# Design review: a minibinder for a bacterial GIY-YIG domain protein

The site on this bacterial GIY-YIG domain-containing protein poses a mixed chemical problem. It is mostly helical, with a methionine and a tyrosine set among lysines, a glutamate and small polar groups, so a binder must cover nonpolar surface without stranding the neighbouring charges. All structures here are computed, as is every judgement that a substitution strengthens, weakens or preserves binding.

Target sequence: MAEQSWVVYLLKCGDNTLYCGVTNDLDRRLRQHNGEIKGGAKYTQARRPCELVYQEGCEDKSSAMKREYNLKQLSRIQKERLFERGA

Starting binder sequence: SESLPDRLMDIFISATARSDDDPDFDFDADFRDAFLRAYRGSGLPEVLSVERVEALLDEFRDADPDEKKDYFFALLRLLEEAEEELEAAAQ

Predicted starting complex, target first:
Amino acid sequence: MAEQSWVVYLLKCGDNTLYCGVTNDLDRRLRQHNGEIKGGAKYTQARRPCELVYQEGCEDKSSAMKREYNLKQLSRIQKERLFERGA
Amino acid sequence: SESLPDRLMDIFISATARSDDDPDFDFDADFRDAFLRAYRGSGLPEVLSVERVEALLDEFRDADPDEKKDYFFALLRLLEEAEEELEAAAQ
């Protein structure tokens, strides 16, 4: 089922800020963010290199977007707790 | 039963999916209509006027396509803050 491929993720950017997004192809999305292929976001283009520090699988696109919304509301410290466990 | 932010998220996801499938679908008009129907029914107009929300939806419509999701999320956060104000006023 393609739906198991959806993830929400955090990148740590070159300026030490965090970027949150969702994708169904994490490898391709990371390449876009770091400029290896077309399609990156303005935020990450200005702040390369961007390193994957957290990912979480979701059932489908809807679940991933709802999780993204919630993650984006977390404080920096709360986000760090997520990827300290995943490290 | 569902919170207004959850309902609006589902409206956004559904309209986006329909827009992807149907080139004749008017995402901006459909989303605006569905959003305002849910908003007017919520009690939030008491603390955040419909006119203010309409202006924000105009900004959303005019946003760069690759930034629309983040504008929508910012609007949801504003509505969650308004819900907190309404609940506090009811204390």

The 91-residue binder meets the site with helices 1 and 4. Each trial is made from, and compared with, the incumbent, meaning the best design so far.

Trial 1. The binder is changed by substituting glutamate 80 to leucine, and the predicted result is impaired binding. In helix 4, Glu80 lies against the target's Tyr69 and hydrogen-bonds to it. The variant has no reliable pose to inspect, but leucine cannot make that bond, which suggests that the tyrosine's hydroxyl needs a polar partner.

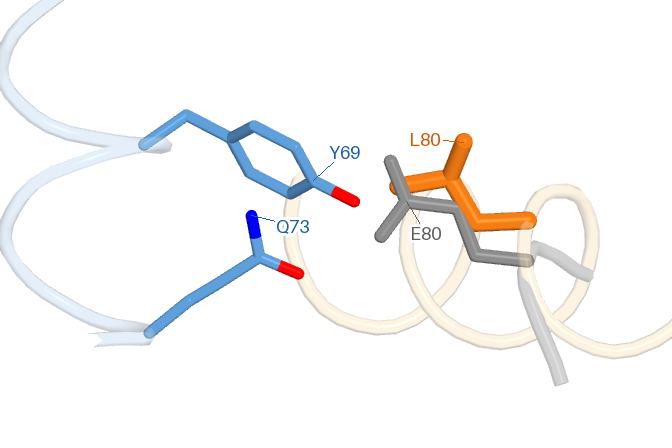
Glutamate 80 to leucine beside the target's Tyr69 and Gln73, with the old side chain gray, the new one orange and target residues blue. In every panel, a dashed line is a polar contact in that particular model; only those that persist from model to model count as bonds in the text.

Trial 2. According to the prediction, isoleucine 13 to histidine makes the binder far worse at holding the target. Ile13, in helix 1, rests on the target's Ser62 and Met65. The variant cannot be placed with confidence, perhaps because a rigid, polar ring fits poorly where a small aliphatic group sat.

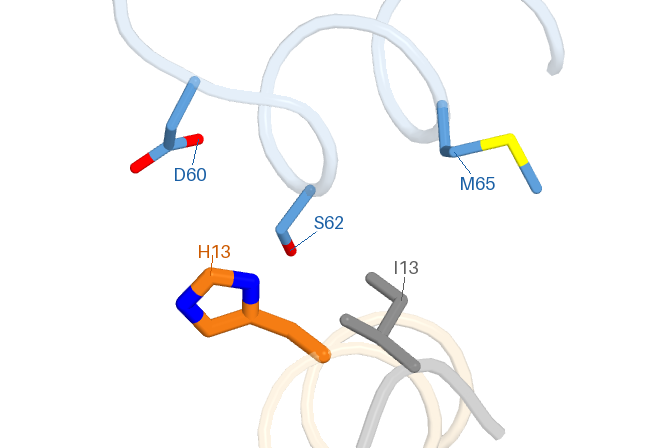
Isoleucine 13 to histidine, with the target's Asp60, Ser62 and Met65.

Trial 3. Phenylalanine 73 to glutamine, together with arginine 77 to lysine, seems to hurt predicted binding badly. In helix 4, Phe73 spans the target's Met65, Glu68, Tyr69 and Lys72, while Arg77 touches its Tyr69 and Gln73. No dependable pose emerges. Losing the broad aromatic face is a plausible cause, though the two substitutions are not separated.

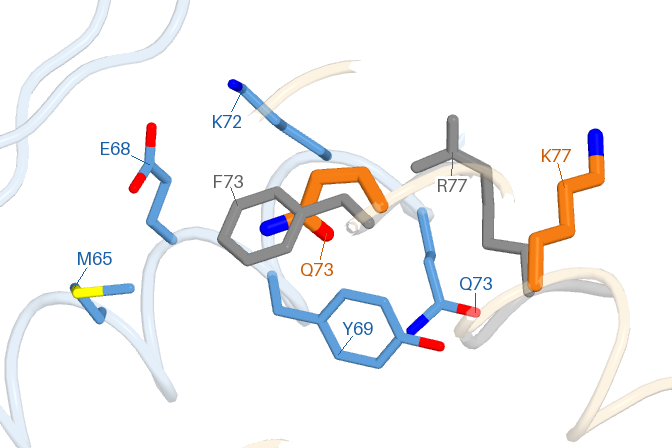
Phenylalanine 73 to glutamine and arginine 77 to lysine, laid onto the earlier pose by the target's Met65, Glu68, Tyr69, Lys72 and Gln73.

Trial 4. The glutamate 67 to aspartate variant's predicted affinity stays about level with the incumbent's. Glu67, in helix 4, forms a salt bridge with the target's Lys42, whereas the shorter aspartate makes no lasting contact. That particular bridge appears dispensable, and the starting design stays in place.

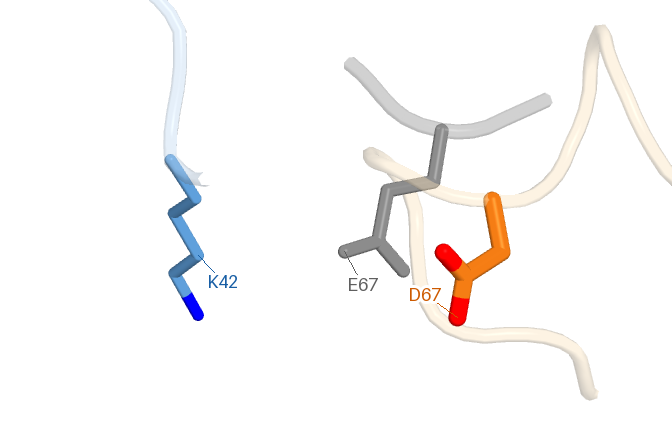
Glutamate 67 to aspartate, with the target's Lys42.

Trial 5. Our model suggests that methionine 9 to isoleucine greatly enhances recognition of the target. Both side chains reach from helix 1 to the target's Met65, Lys66 and Tyr69, but new contacts appear nearby: the binder's Glu2 forms a salt bridge with that lysine, its Asp6 leans on it, and its Asp10 hydrogen-bonds to the target's Ser62. The more compact, less flexible isoleucine may let the helix seat better. This variant becomes the incumbent.

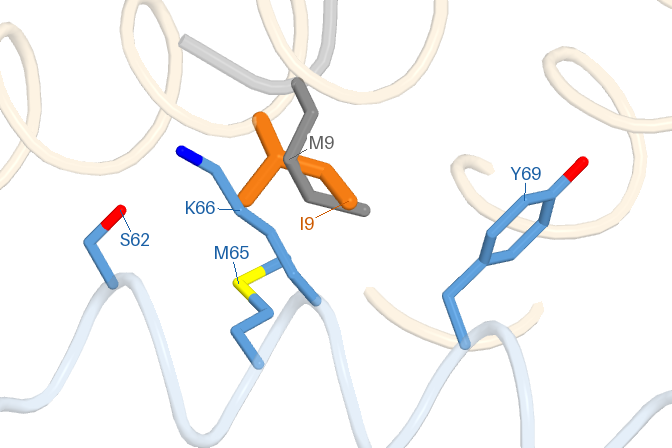
Methionine 9 to isoleucine, with the target's Ser62, Met65, Lys66 and Tyr69.

Trial 6. Following aspartate 70 to glutamate and phenylalanine 72 to leucine, both in helix 4, the binder is expected to bind more weakly. Glu70 keeps the salt bridge to the target's Lys72 but brings its charge close to the target's Glu68. Leu72 only grazes the target's Met65, which the phenylalanine covered. Meanwhile the bridge to the target's Lys42 passes from the binder's Asp64 to its Glu67. Repulsion, thinner packing or both could explain the loss.

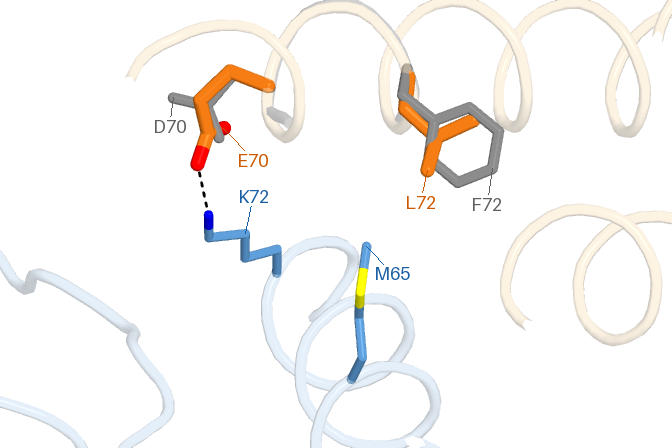
Aspartate 70 to glutamate and phenylalanine 72 to leucine, with the target's Met65 and Lys72.

Trial 7. The substitution is isoleucine 13 to valine, and what follows is a predicted enhancement. The incumbent's Ile13 touches the target's Lys61, Ser62 and Met65. Valine keeps only the first two in this model, and the backbone of the binder's Leu76 loses a hydrogen bond to the target's Tyr69. These contacts do not explain the gain, although the histidine result also hints that room is limited here. Val13 is carried forward.

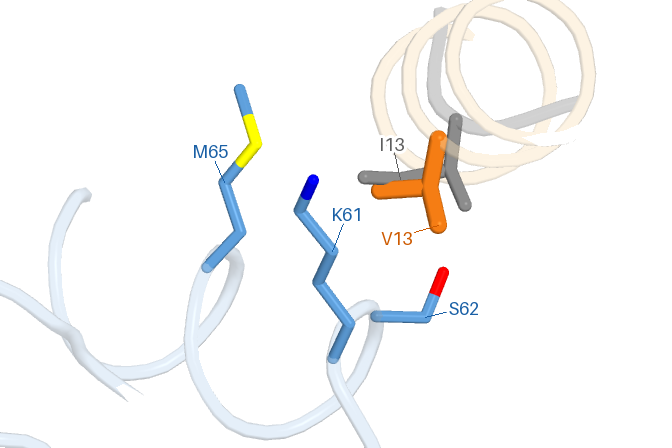
Isoleucine 13 to valine, with the target's Lys61, Ser62 and Met65.

Trial 8. By prediction, aspartate 33 to arginine with glutamate 80 to glutamine leaves the binder no better or worse at holding the target. Position 33, in helix 2, has no persistent contact either way. Gln80 gives up packing against the target's Tyr69 but keeps the hydrogen bond, and the binder's Leu76 regains its backbone bond. Set beside the leucine variant, this suggests that hydrogen bonding matters more than charge at position 80. Neither substitution is kept.

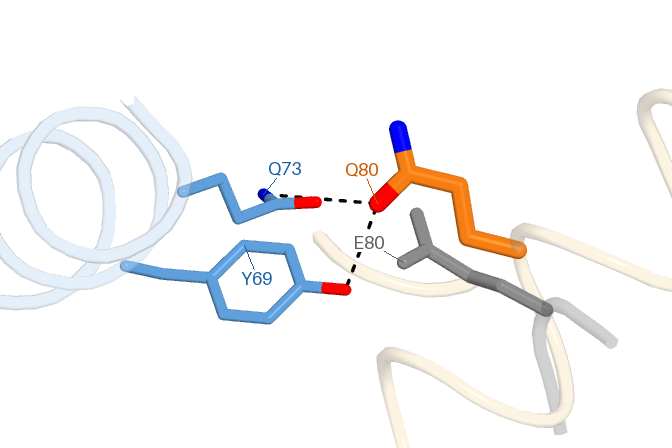
Glutamate 80 to glutamine, with the target's Tyr69 and Gln73.

Trial 9. Aspartate 58 to alanine plus arginine 77 to glutamate seems to hurt binding in the model. Position 58, in helix 3, makes no regular contact before or after. Glu77 lies against the target's Tyr69 as the arginine did, and the binder's backbone at 76 and 77 gains hydrogen bonds to that tyrosine. The contacts therefore leave the decline unexplained.

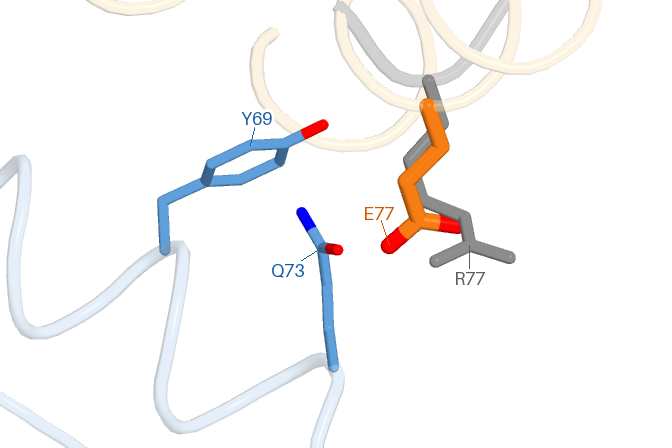
Arginine 77 to glutamate, with the target's Tyr69 and Gln73.

Trial 10. With alanine 34 to glutamate, computed affinity probably stays level with the incumbent's. Neither side chain engages the target from this helix 2 position. The binder's Leu76 again recovers its backbone bond to the target's Tyr69, so that bond alone looks like a poor guide to outcome. The incumbent stands.

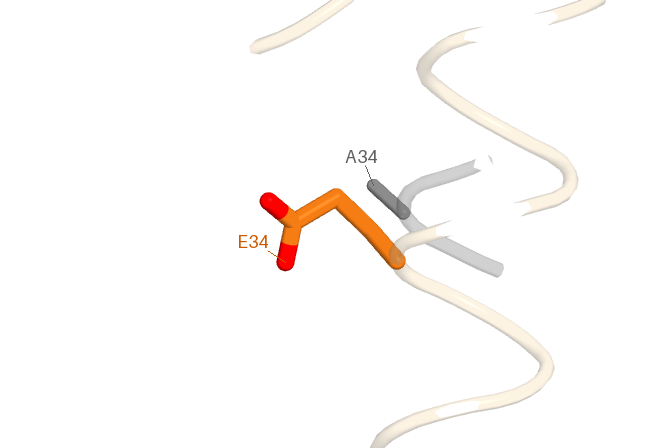
Alanine 34 to glutamate, with no target residue near enough to draw.

Trial 11. The model suggests that phenylalanine 73 to asparagine, combined with glutamate 80 to arginine, severely hinders recognition. The pair replaces the ring spanning the target's Met65, Glu68, Tyr69 and Lys72, along with the tyrosine's acidic partner, and the pose becomes uncertain. The result echoes trial 3, where position 73 also turned polar, but Arg80 may share the blame.

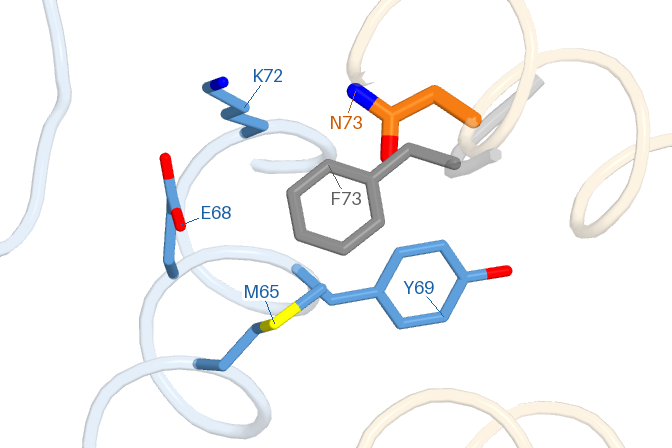
Phenylalanine 73 to asparagine, laid onto the earlier pose by the target's Met65, Glu68, Tyr69 and Lys72.

Trial 12. After isoleucine 9 to asparagine, the binder is predicted to bind far more weakly. Ile9 fits against the target's Met65, Lys66 and Tyr69, and the variant finds no trustworthy pose. An amide here would probably shed water without finding compensating hydrogen bonds, a cost that methionine and isoleucine both avoid.

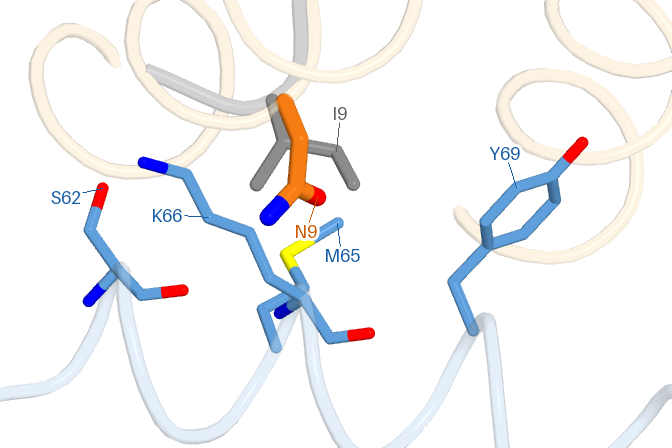
Isoleucine 9 to asparagine, laid onto the earlier pose by the target's Ser62, Met65, Lys66 and Tyr69.

Trial 13. The binder takes aspartate 6 to tyrosine and alanine 89 to leucine, and modelled binding improves. In helix 1, Tyr6 keeps the aspartate's packing against the target's Lys66 and adds a hydrogen bond to the target's Asn70. The backbone bond from the binder's Leu76 also returns. Position 89, late in helix 4, has no stable contact in either form. A ring that can lie along a lysine while offering a hydroxyl is an appealing explanation, but it is not tested alone. Both substitutions enter the incumbent.

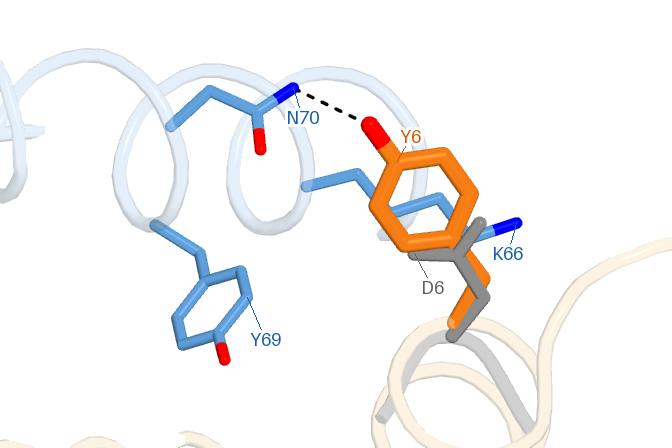
Aspartate 6 to tyrosine, with the target's Lys66, Tyr69 and Asn70.

Trial 14. According to the prediction, proline 5 to isoleucine with tyrosine 6 to glycine makes the binder worse at holding the target. In helix 1, Ile5 settles against the target's Tyr69, which the proline only brushed. Gly6, however, scarcely reaches the target's Lys66 and loses the bond to its Asn70. Those losses, or glycine's poor helix propensity, may outweigh the new packing.

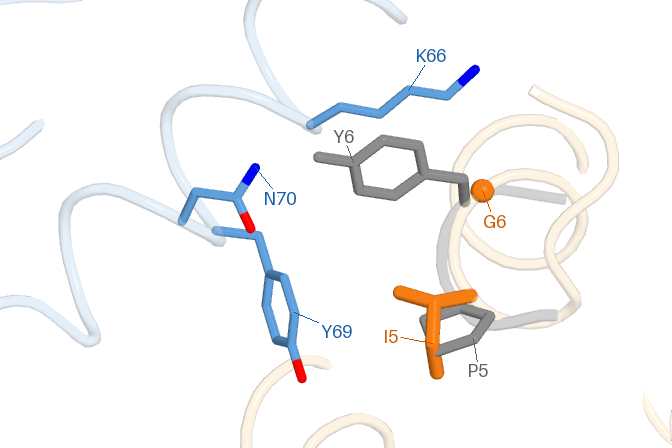
Proline 5 to isoleucine and tyrosine 6 to glycine, with the target's Lys66, Tyr69 and Asn70.

Trial 15. Changing aspartate 10 to glutamine seems to hurt computed binding. From helix 1, Asp10 both hydrogen-bonds to the target's Ser62 and forms a salt bridge with its Lys66. The longer, neutral glutamine merely rests on the lysine, suggesting that a short carboxylate suits this spot because it serves both partners.

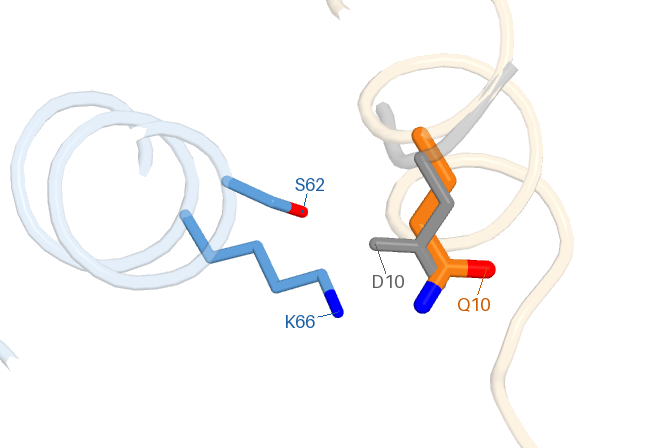
Aspartate 10 to glutamine, with the target's Ser62 and Lys66.

Trial 16. For isoleucine 9 to serine with phenylalanine 12 to leucine, predicted affinity sinks far below the incumbent's. Both original helix 1 residues cover the target's Met65, and Ile9 also meets its Lys66 and Tyr69. The variant's placement is unreliable. A small polar residue at 9 could suffice to explain this, given trial 12, so the effect of Leu12 remains unknown.

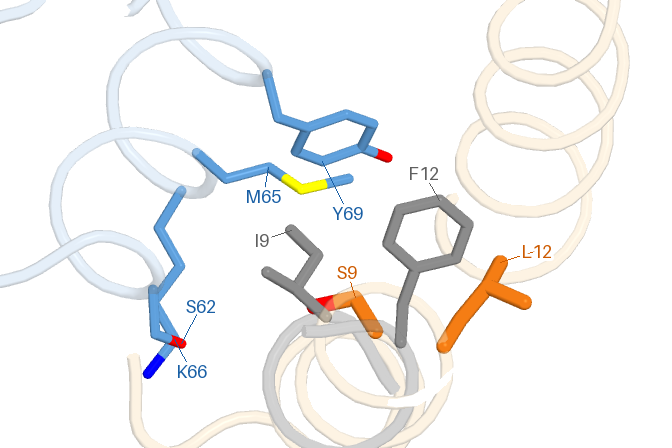
Isoleucine 9 to serine and phenylalanine 12 to leucine, laid onto the earlier pose by the target's Ser62, Met65, Lys66 and Tyr69.

Trial 17. Our model suggests that glutamate 2 to aspartate with phenylalanine 73 to leucine greatly hinders recognition. Position 2, in a loop, has no steady partner in either design. Leu73 keeps the target's Glu68 and Lys72 but loses its Met65 and Tyr69. The binder's backbone bonds from 76 and 77 disappear, as does its Lys69 packing on the target's Glu68. New contacts, from the binder's Pro5 to the target's Tyr69 and its Glu67 to the target's Lys42, do not compensate. Leucine may lack the ring's reach, though Asp2 could contribute.

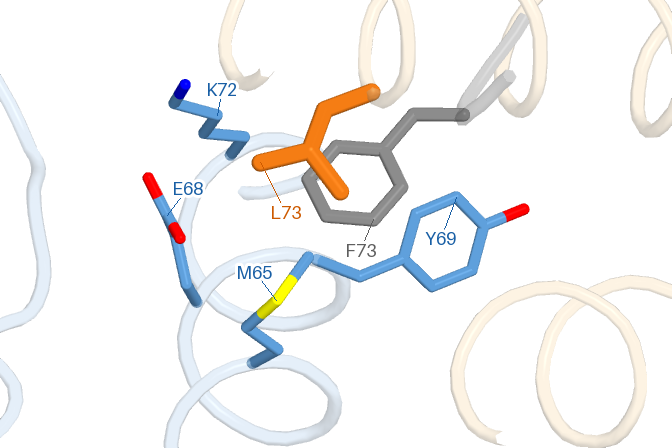
Phenylalanine 73 to leucine, with the target's Met65, Glu68, Tyr69 and Lys72.

Trial 18. Following glutamate 2 to serine, the binder is expected to bind more weakly. Neither residue holds a target contact here, so the contacts give no explanation. Glu2 does reach the target's Lys66 in trial 5, and a fleeting attraction is possible. The result also cautions against assigning all of trial 17's loss to position 73.

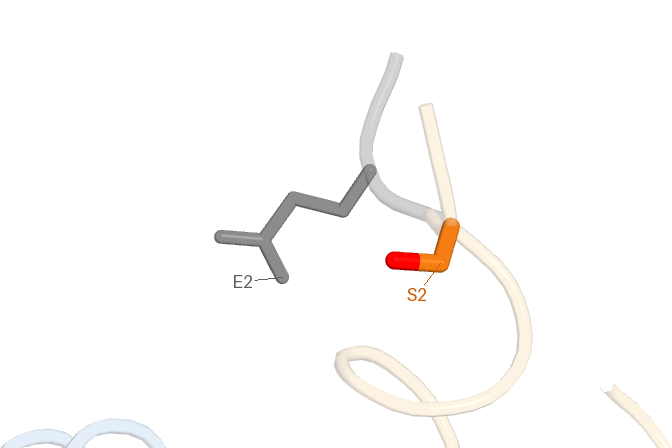
Glutamate 2 to serine, with the old binder laid onto the new pose and no target residue near enough to draw.

Trial 19. The binder is changed by substituting leucine 76 to valine, and predicted binding suffers. Val76 still touches the target's Tyr69 from helix 4, but its backbone hydrogen bond is gone, and the binder's Arg77 no longer packs against that ring. Shorter and less suited to a helix, valine may disturb how this turn cradles the tyrosine.

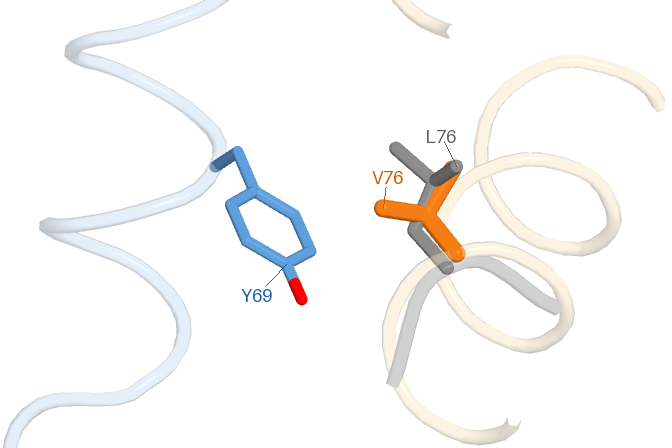
Leucine 76 to valine, with the target's Tyr69.

The best design is the incumbent from trial 13, carrying aspartate 6 to tyrosine, methionine 9 to isoleucine, isoleucine 13 to valine and alanine 89 to leucine. It is predicted to bind far better than the starting design, with a confidently modelled interface.

Final binder sequence: SESLPYRLIDIFVSATARSDDDPDFDFDADFRDAFLRAYRGSGLPEVLSVERVEALLDEFRDADPDEKKDYFFALLRLLEEAEEELEALAQ

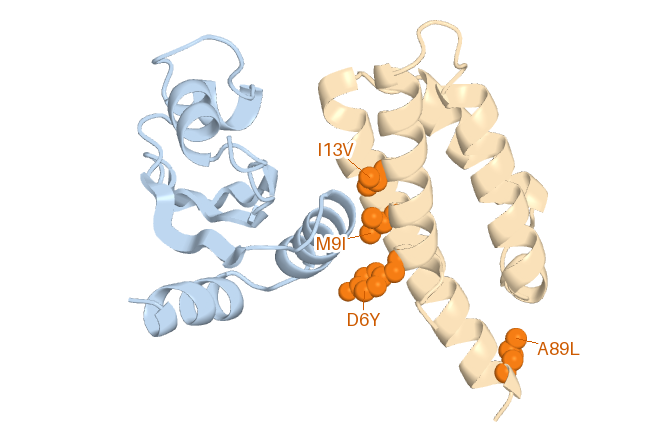
The final complex, with the target pale blue, the binder pale orange and side chains that differ from the start as orange spheres.

For this target, the predictions favor nonpolar cover over its Met65 and Tyr69 from both binder helices. Helix 1 does best with isoleucine at 9 and a small aliphatic residue at 13, and helix 4 with leucine at 76. The binder's Phe12, Phe72 and Phe73 complete the cover. Phe73 has the widest reach and every variant lacking it fares far worse, although none of these three rings is changed alone.

Around that core, the predictions favor polar groups of matching length. The binder's Asp10 serves the target's Ser62 and Lys66, its Tyr6 reaches the target's Asn70, and position 80 appears to need a hydrogen-bonding partner for the target's Tyr69. The binder's Lys69 and Asp70 pair with the target's Glu68 and Lys72 respectively, and its Glu2 is worth retaining despite an unclear role. The bridge to the target's Lys42 shifts between binder residues and looks negotiable. The models argue against polar side chains at binder position 9, histidine at 13, valine at 76 and leucine at 80 and, less conclusively, against replacing the ring at 73 or extending an acid toward the target's Glu68.